# Reading a nanobody interface with a Pseudomonas DUF1652 protein

The target, a DUF1652 domain-containing protein from Pseudomonas: MFLSALELRNIIESSFLPKRCQCTLSPDLSMTVKVYSDRETDHLDLMVTGINAKQLNGCREINDLIAELRSDMQLRTMADAQPLHPDRKAL

The starting binder, a 124-residue nanobody: EVQLVESGGGVVQPGGSLRLSCAASGFSIRFYDLYWYRQAAGIERELIASITQDGDTRYVDSVKGRFTISRDNSENTMYLQMNSLRAEDTGLYYCTAEGRQVGTSGGGGVREYWGQGTLVTVSS

The predicted pose of the binder on its target:
Amino acid sequence: MFLSALELRNIIESSFLPKRCQCTLSPDLSMTVKVYSDRETDHLDLMVTGINAKQLNGCREINDLIAELRSDMQLRTMADAQPLHPDRKAL
Amino acid sequence: EVQLVESGGGVVQPGGSLRLSCAASGFSIRFYDLYWYRQAAGIERELIASITQDGDTRYVDSVKGRFTISRDNSENTMYLQMNSLRAEDTGLYYCTAEGRQVGTSGGGGVREYWGQGTLVTVSS
Repeated sequence: MFLSALELRNIIESSFLPKRCQCTLSPDLSMTVKVYSDRETDHLDLMVTGINAKQLNGCREINDLIAELRSDMQLRTMADAQPLHPDRKAL
Repeated sequence: EVQLVESGGGVVQPGGSLRLSCAASGFSIRFYDLYWYRQAAGIERELIASITQDGDTRYVDSVKGRFTISRDNSENTMYLQMNSLRAEDTGLYYCTAEGRQVGTSGGGGVREYWGQGTLVTVSS
């Protein structure tokens, strides 16, 4: 299934209602999703970058992404910071 | 629940072949870069192969031409085909998944999952 950028954005943004969500798609098909706080203007509850929109070629893939974004948001609001490794790829 | 489960390890003679599987549950591997590591006794864990979301593969020199990493997004599973096995390939093999950058206004990081490992023993 192949959706337009507008259709994809609308589906993702509406899946986070009532929270404000901004989904942007770059020309290289890299997607960013921002989910804003209910309480503070411009504060983000979630920002995800580097989503490979080339992988979103059907309803199942889009639903799987939304479920993972919801999981990311829940874990980020509950988890203490751990230093994240910037690069473990030594190949 | 999120899991990566390795399987397919066992005992094999030098020159033999094994195929390892890494089955994911609770998330879709489609959105992750995937890796195989191995660890022999007394040695630090070694990254040996990787495959990106787009299917690009890379290998450490010691396994190039003998090992092939692959992914099947529809089965939510990654594989490592190991041919021409040598005694030095003996070790515990782990799969990992590294996802997109996630964060909040206060900072961020990368989502990462690890399996528990499957043992490969190459001996005569």

The target's site combines a strand, D45 to T49, with nearby loops and helices bearing Q55, E68, D72 and R88. All structures and outcomes here are computed predictions, and none comes from an assay.

Numbering is sequential along each chain, with no antibody scheme, and residues below are the binder's unless marked as the target's. Each candidate is compared with the parent sequence, the best design so far, and its mutations carry forward only if it does better.

## Candidate 1

Would you expect Y32→K and V102→N to loosen the binder's hold?

Result: Yes, the predicted hold loosens. In the parent, Y32 hydrogen-bonds to target E68, and V102 rests against target V48 and D72. Polar asparagine may suit that valine neighbor poorly, but the candidate cannot be placed reliably.

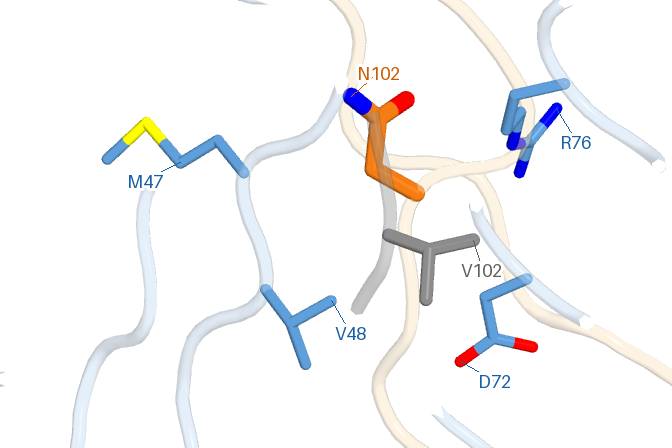
V102→N overlaid on the parent's pose, with the old side chain gray, the new one orange, and target M47, V48 and D72 blue. These views use one predicted model apiece and draw its polar contacts as dashes; the discussion ignores those that don't recur across predictions.

## Candidate 2

If Y32→I, D33→L, D54→S and S105→A were made, would binding suffer?

Result: Yes, predicted binding suffers. No dependable pose emerges, but isoleucine cannot keep Y32's hydrogen bond to target E68, nor serine D54's salt bridge to target K54. Either loss could contribute.

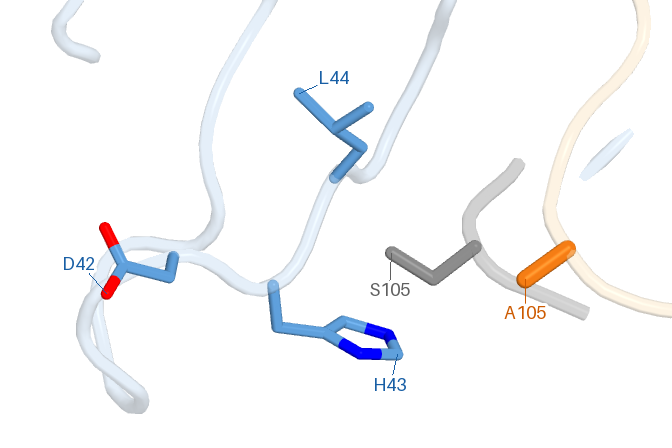
S105→A on the parent's pose, near target H43 and L44.

## Candidate 3

How is binding affected by D54→I, E98→F, T104→R and G109→D?

Result: Negatively, in the prediction. Isoleucine cannot reproduce D54's polar bonds to target N52 and K54, and arginine at 104 might repel target R76, which threonine touches. The new contacts are uncertain.

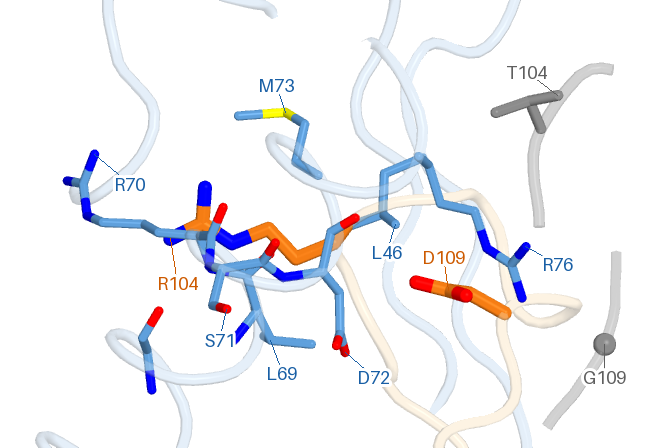
T104→R and G109→D on the parent's pose, with target L46, D72 and R76.

## Candidate 4

Would you expect F31→M, Q53→E, E98→W and R111→V to weaken the grip?

Result: Yes, the modelled grip weakens. The mutations remove F31's ring from target L56 and L65 and R111's charge from target D72. Both plausibly matter, though no trustworthy pose confirms this.

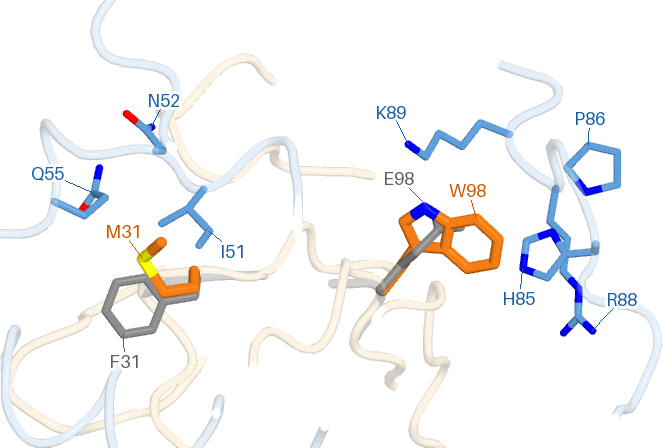
F31→M and E98→W on the parent's pose, with target Q55, H85 and R88.

## Candidate 5

If R100→H and Q101→Y were made, would binding suffer?

Result: No, predicted binding actually improves greatly, and this becomes the parent sequence. H100 gives up arginine's salt bridges to target E68 and D72 but lies against hydrophobic target V48 and I51. Y101 keeps the backbone hydrogen bond to target T49. In the framework, Y37 gains a hydrogen bond to target R88, and L47 settles against target D87 and R88. These gains may outweigh the lost bridges, though neither mutation can be credited alone.

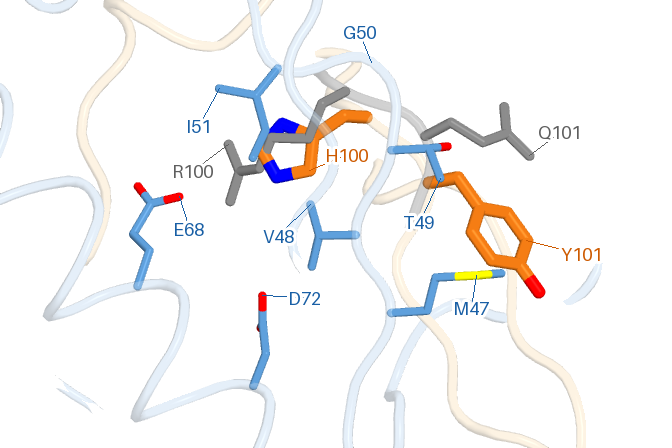
R100→H and Q101→Y with target V48, T49, I51 and E68.

## Candidate 6

How is binding affected by H100→R, Y101→Q, G103→Y and S105→R?

Result: Very positively, by prediction, making this the new parent sequence. Restored R100 regains its salt bridges while still touching target V48 and I51, and Q101 keeps its backbone bond. Y103 retains glycine's backbone bond to target M47 and adds packing against that residue. R105 trades serine's contacts with target H43 and L44 for a hydrogen bond to target S37 and a salt bridge to target D45, despite the positive target R39 nearby. Only positions 103 and 105 now differ from the start, so together they account for the advantage over it.

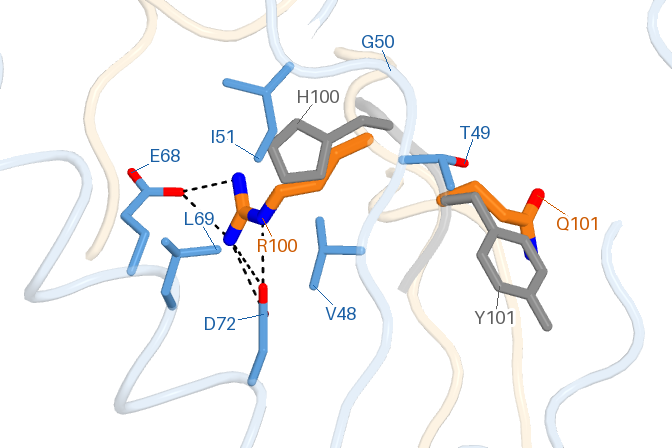
H100→R and Y101→Q with target T49, I51, E68 and D72.

## Candidate 7

Would you expect R30→H, Y32→E, R58→S and Y103→W to loosen the hold?

Result: Yes, the computed hold loosens sharply. The pose is unresolved, but R30's salt bridge to target E61 is probably lost, and E32 may repel target E68, tyrosine's hydrogen-bond partner.

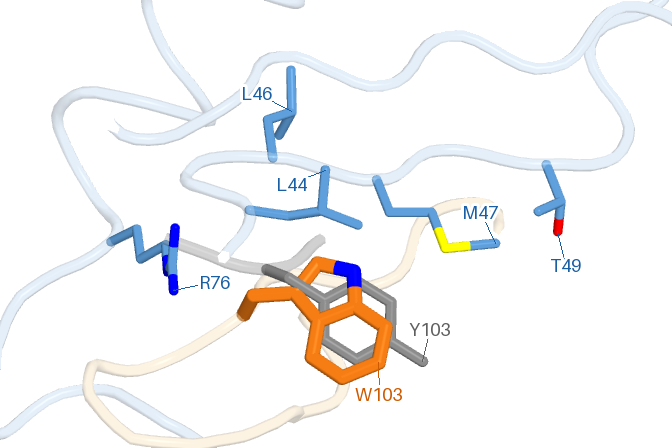
Y103→W with target L46, M47 and T49.

## Candidate 8

If Q53→E and Y103→T were made, would binding suffer?

Result: Yes, it is predicted to suffer. Both positions keep their backbone hydrogen bonds, but 53 stops packing against target Q55, and 103 against target M47. This suggests that side-chain fit adds to backbone pairing.

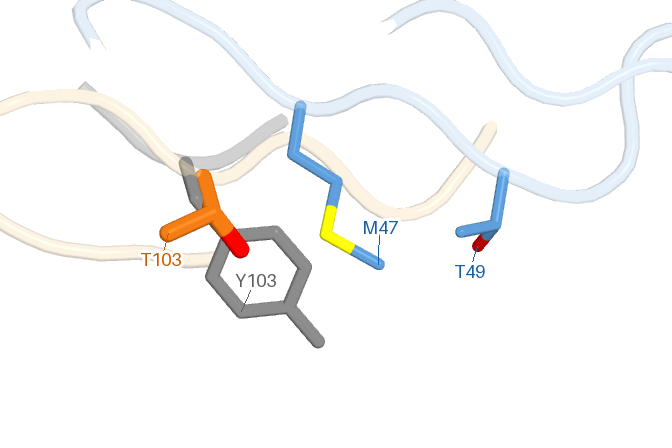
Y103→T with target M47 and T49.

## Candidate 9

How is binding affected by F27→Y, S50→V, Q53→S and R100→H?

Result: Negatively, as modelled. V50 gains contact with target L91, but H100 forfeits the bridges to target E68 and D72, and D54 loses its bond to target Q55. Histidine also appears in the improved candidate 5, so it may not be the cause.

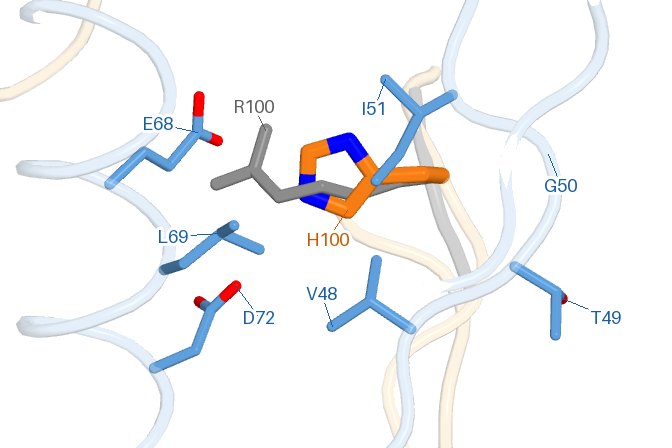
R100→H with target V48, I51, E68 and D72.

## Candidate 10

Would you expect Y32→V and Y103→L to weaken the grip?

Result: Yes, the predicted grip weakens greatly. Valine lacks the hydroxyl that bonds to target E68. Leucine, although hydrophobic, keeps only the backbone bond to target M47. Q53 and D54 also lose some contact with target Q55.

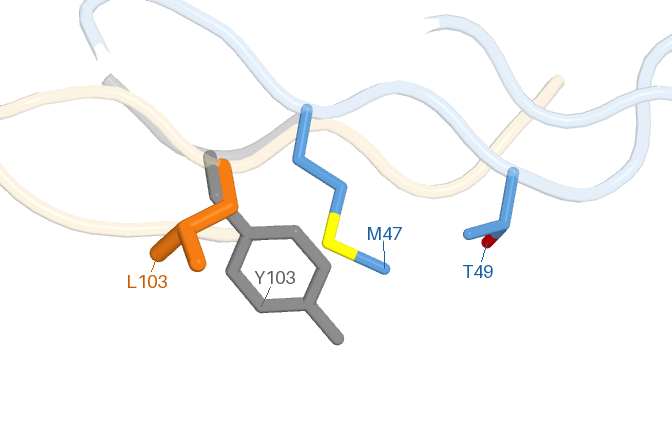
Y103→L with target M47 and T49.

## Candidate 11

If Q53→T, D54→H, Q101→S and T104→N were made, would binding suffer?

Result: Yes, computed binding suffers badly. Histidine lacks the negative charge that pairs D54 with target K54. Without a credible pose, that is only one possible cause.

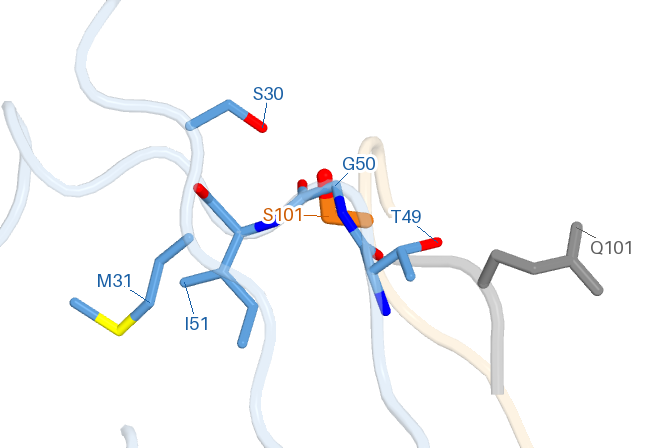
Q101→S on the parent's pose, near target T49, G50 and I51.

## Candidate 12

How is binding affected by V102→W and Y103→M?

Result: Very negatively, in the model. W102 meets target L75 and A79 instead of target V48 and D72, perhaps because it is too bulky for valine's place. M103 keeps only the backbone bond to target M47, and R105 loses its bridge to target D45.

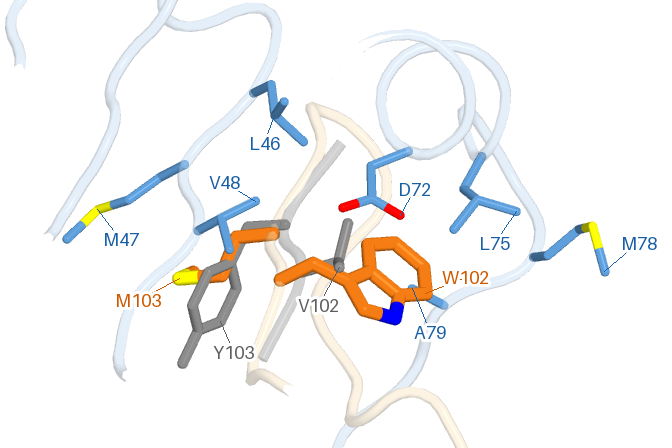
V102→W and Y103→M with target M47, V48, L75 and A79.

## Candidate 13

Would you expect Y35→I, R100→G, T104→S and R111→K to loosen the hold?

Result: Yes, the predicted hold is far looser, and the binder shifts. Glycine surrenders R100's packing and salt bridges, while I35, Y37 and L47 lose contact with target R88. K111 bridges target E68 and D72, apparently without compensating.

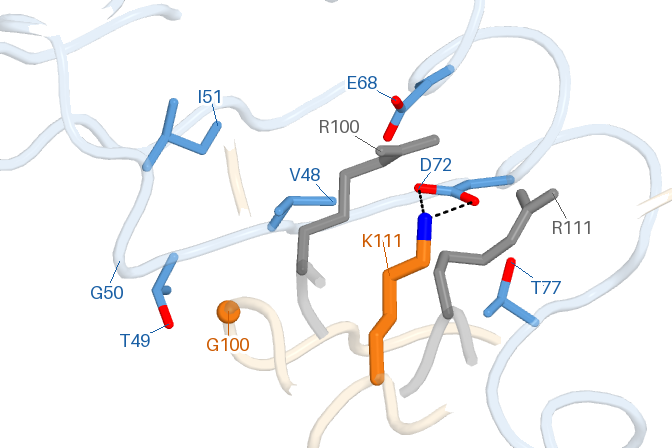
R100→G and R111→K with target V48, E68 and D72.

## Candidate 14

If D54→E and R111→E were made, would binding suffer?

Result: Yes, modelled binding suffers severely. Position 54 lengthens but keeps its charge, whereas 111 turns negative where arginine pairs with target D72. Repulsion is plausible, although the binder's placement is uncertain.

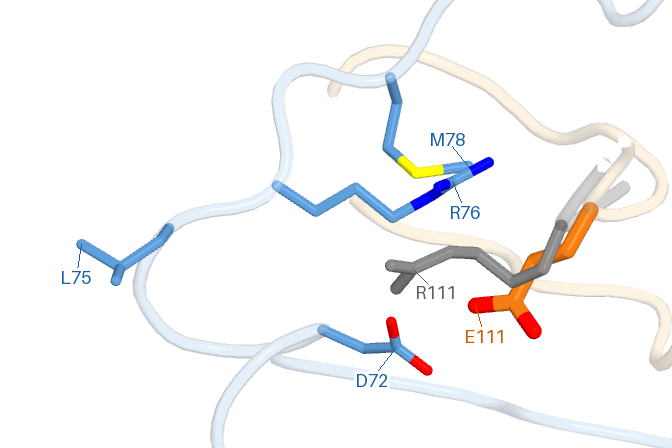
R111→E with target D72, L75 and R76.

## Candidate 15

How is binding affected by F27→R, R30→N, Q53→S and D54→H?

Result: Predicted binding falls steeply. R27 gains a hydrogen bond to target S71, but the salt bridges from R30 to target E61 and from D54 to target K54 disappear. The new contacts seem a poor exchange for those charge pairs.

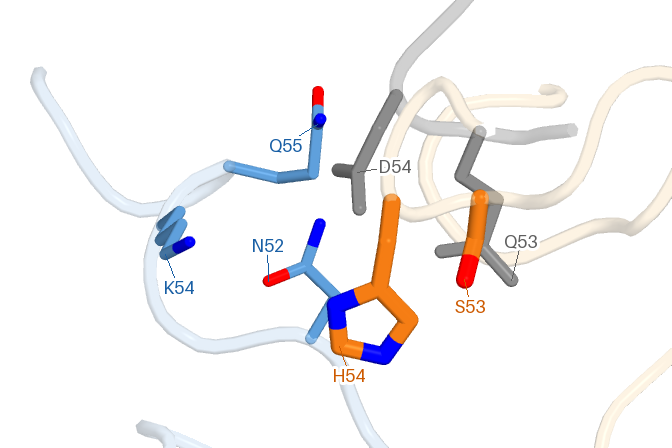
D54→H and Q53→S with target N52, K54 and Q55.

## Candidate 16

Would you expect Q101→V and V102→Y to weaken the grip?

Result: Yes, the computed grip is much weaker. V101 preserves the backbone bond to target T49, but Y102 leaves target V48 and D72 for target L75. As with tryptophan, a large ring appears to fit poorly.

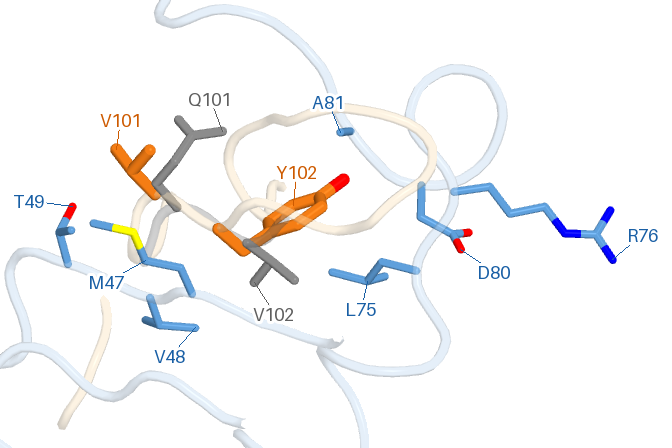
V102→Y and Q101→V with target V48, T49 and L75.

## Candidate 17

If F31→R, V102→Y, Y103→F and R111→Y were made, would binding suffer?

Result: Yes, it is expected to suffer greatly. No reliable arrangement is found, but R31 would bring charge beside hydrophobic target L56 and L65, and Y111 cannot form a salt bridge with target D72.

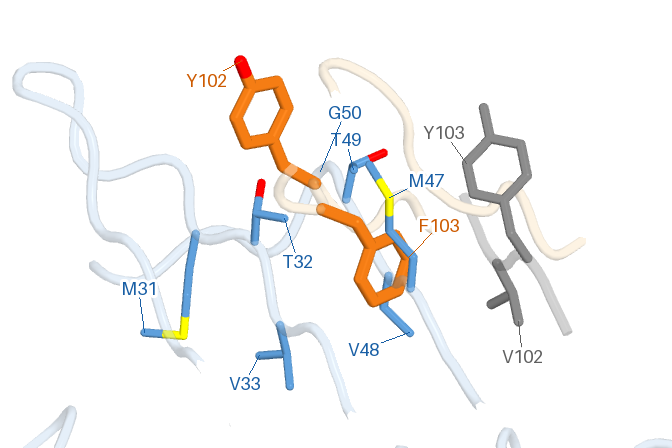
Y103→F and V102→Y on the parent's pose, with target M47, V48 and T49.

## Candidate 18

How is binding affected by V102→L, T104→G, R111→L and E112→D?

Result: Very negatively, by prediction. L111 removes the charge facing target D72, and the shorter D112 might not reach target H85 and R88. An uncertain pose leaves both explanations tentative.

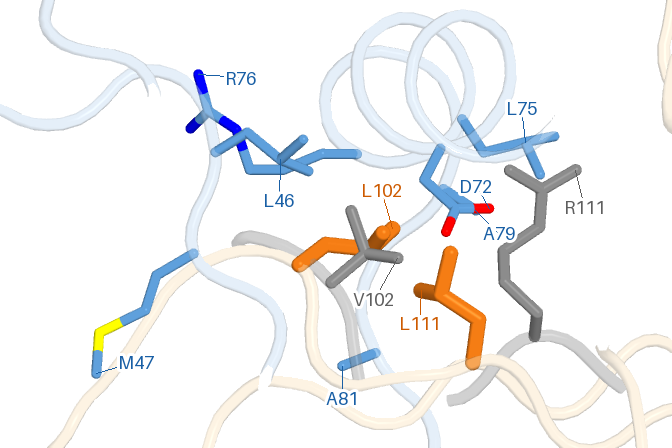
V102→L and R111→L with target D72, L75 and R76.

## Candidate 19

Would you expect R100→K and R111→K to loosen the hold?

Result: Yes, the modelled hold loosens despite the conserved charges. K100 touches target G50, abandoning arginine's salt bridges and its contacts with target V48 and I51. K111 pairs with target E68 and D72 but leaves target L75. Shape seems to matter alongside charge.

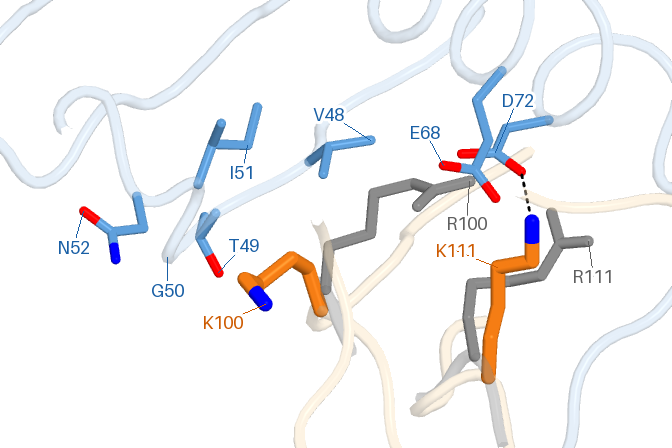
R100→K and R111→K with target G50, E68 and D72.

## What this target wants

The best design overall is candidate 6, carrying G103→Y and S105→R and predicted to bind far better than the start: EVQLVESGGGVVQPGGSLRLSCAASGFSIRFYDLYWYRQAAGIERELIASITQDGDTRYVDSVKGRFTISRDNSENTMYLQMNSLRAEDTGLYYCTAEGRQVYTRGGGGVREYWGQGTLVTVSS

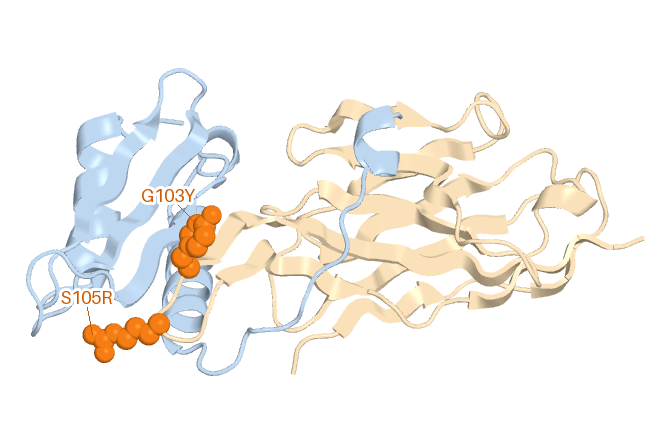
The final complex, with the target pale blue, the binder pale orange, and side chains that differ from the start as orange spheres.

The predictions favor a CDR3 whose backbone pairs with target T49 and M47 through positions 101 and 103. Along it, they favor compact valine at 102, tyrosine at 103 against target M47, and arginine at 105 reaching target D45. Arginines at 100 and 111 combine packing with charge pairing at the target's acidic E68 and D72 patch, although histidine at 100 does well in one combination.

Around this core, the favored design keeps aromatic F31 against target L56 and L65, Y32 bonded to target E68, and charged R30, D54 and E112 opposite target E61, K54 and R88, respectively. Because mutations come in groups, these individual preferences remain inferences. The predictions argue against large rings at 102, acids at 32 or 111, and substitutions that strip away the surrounding salt bridges.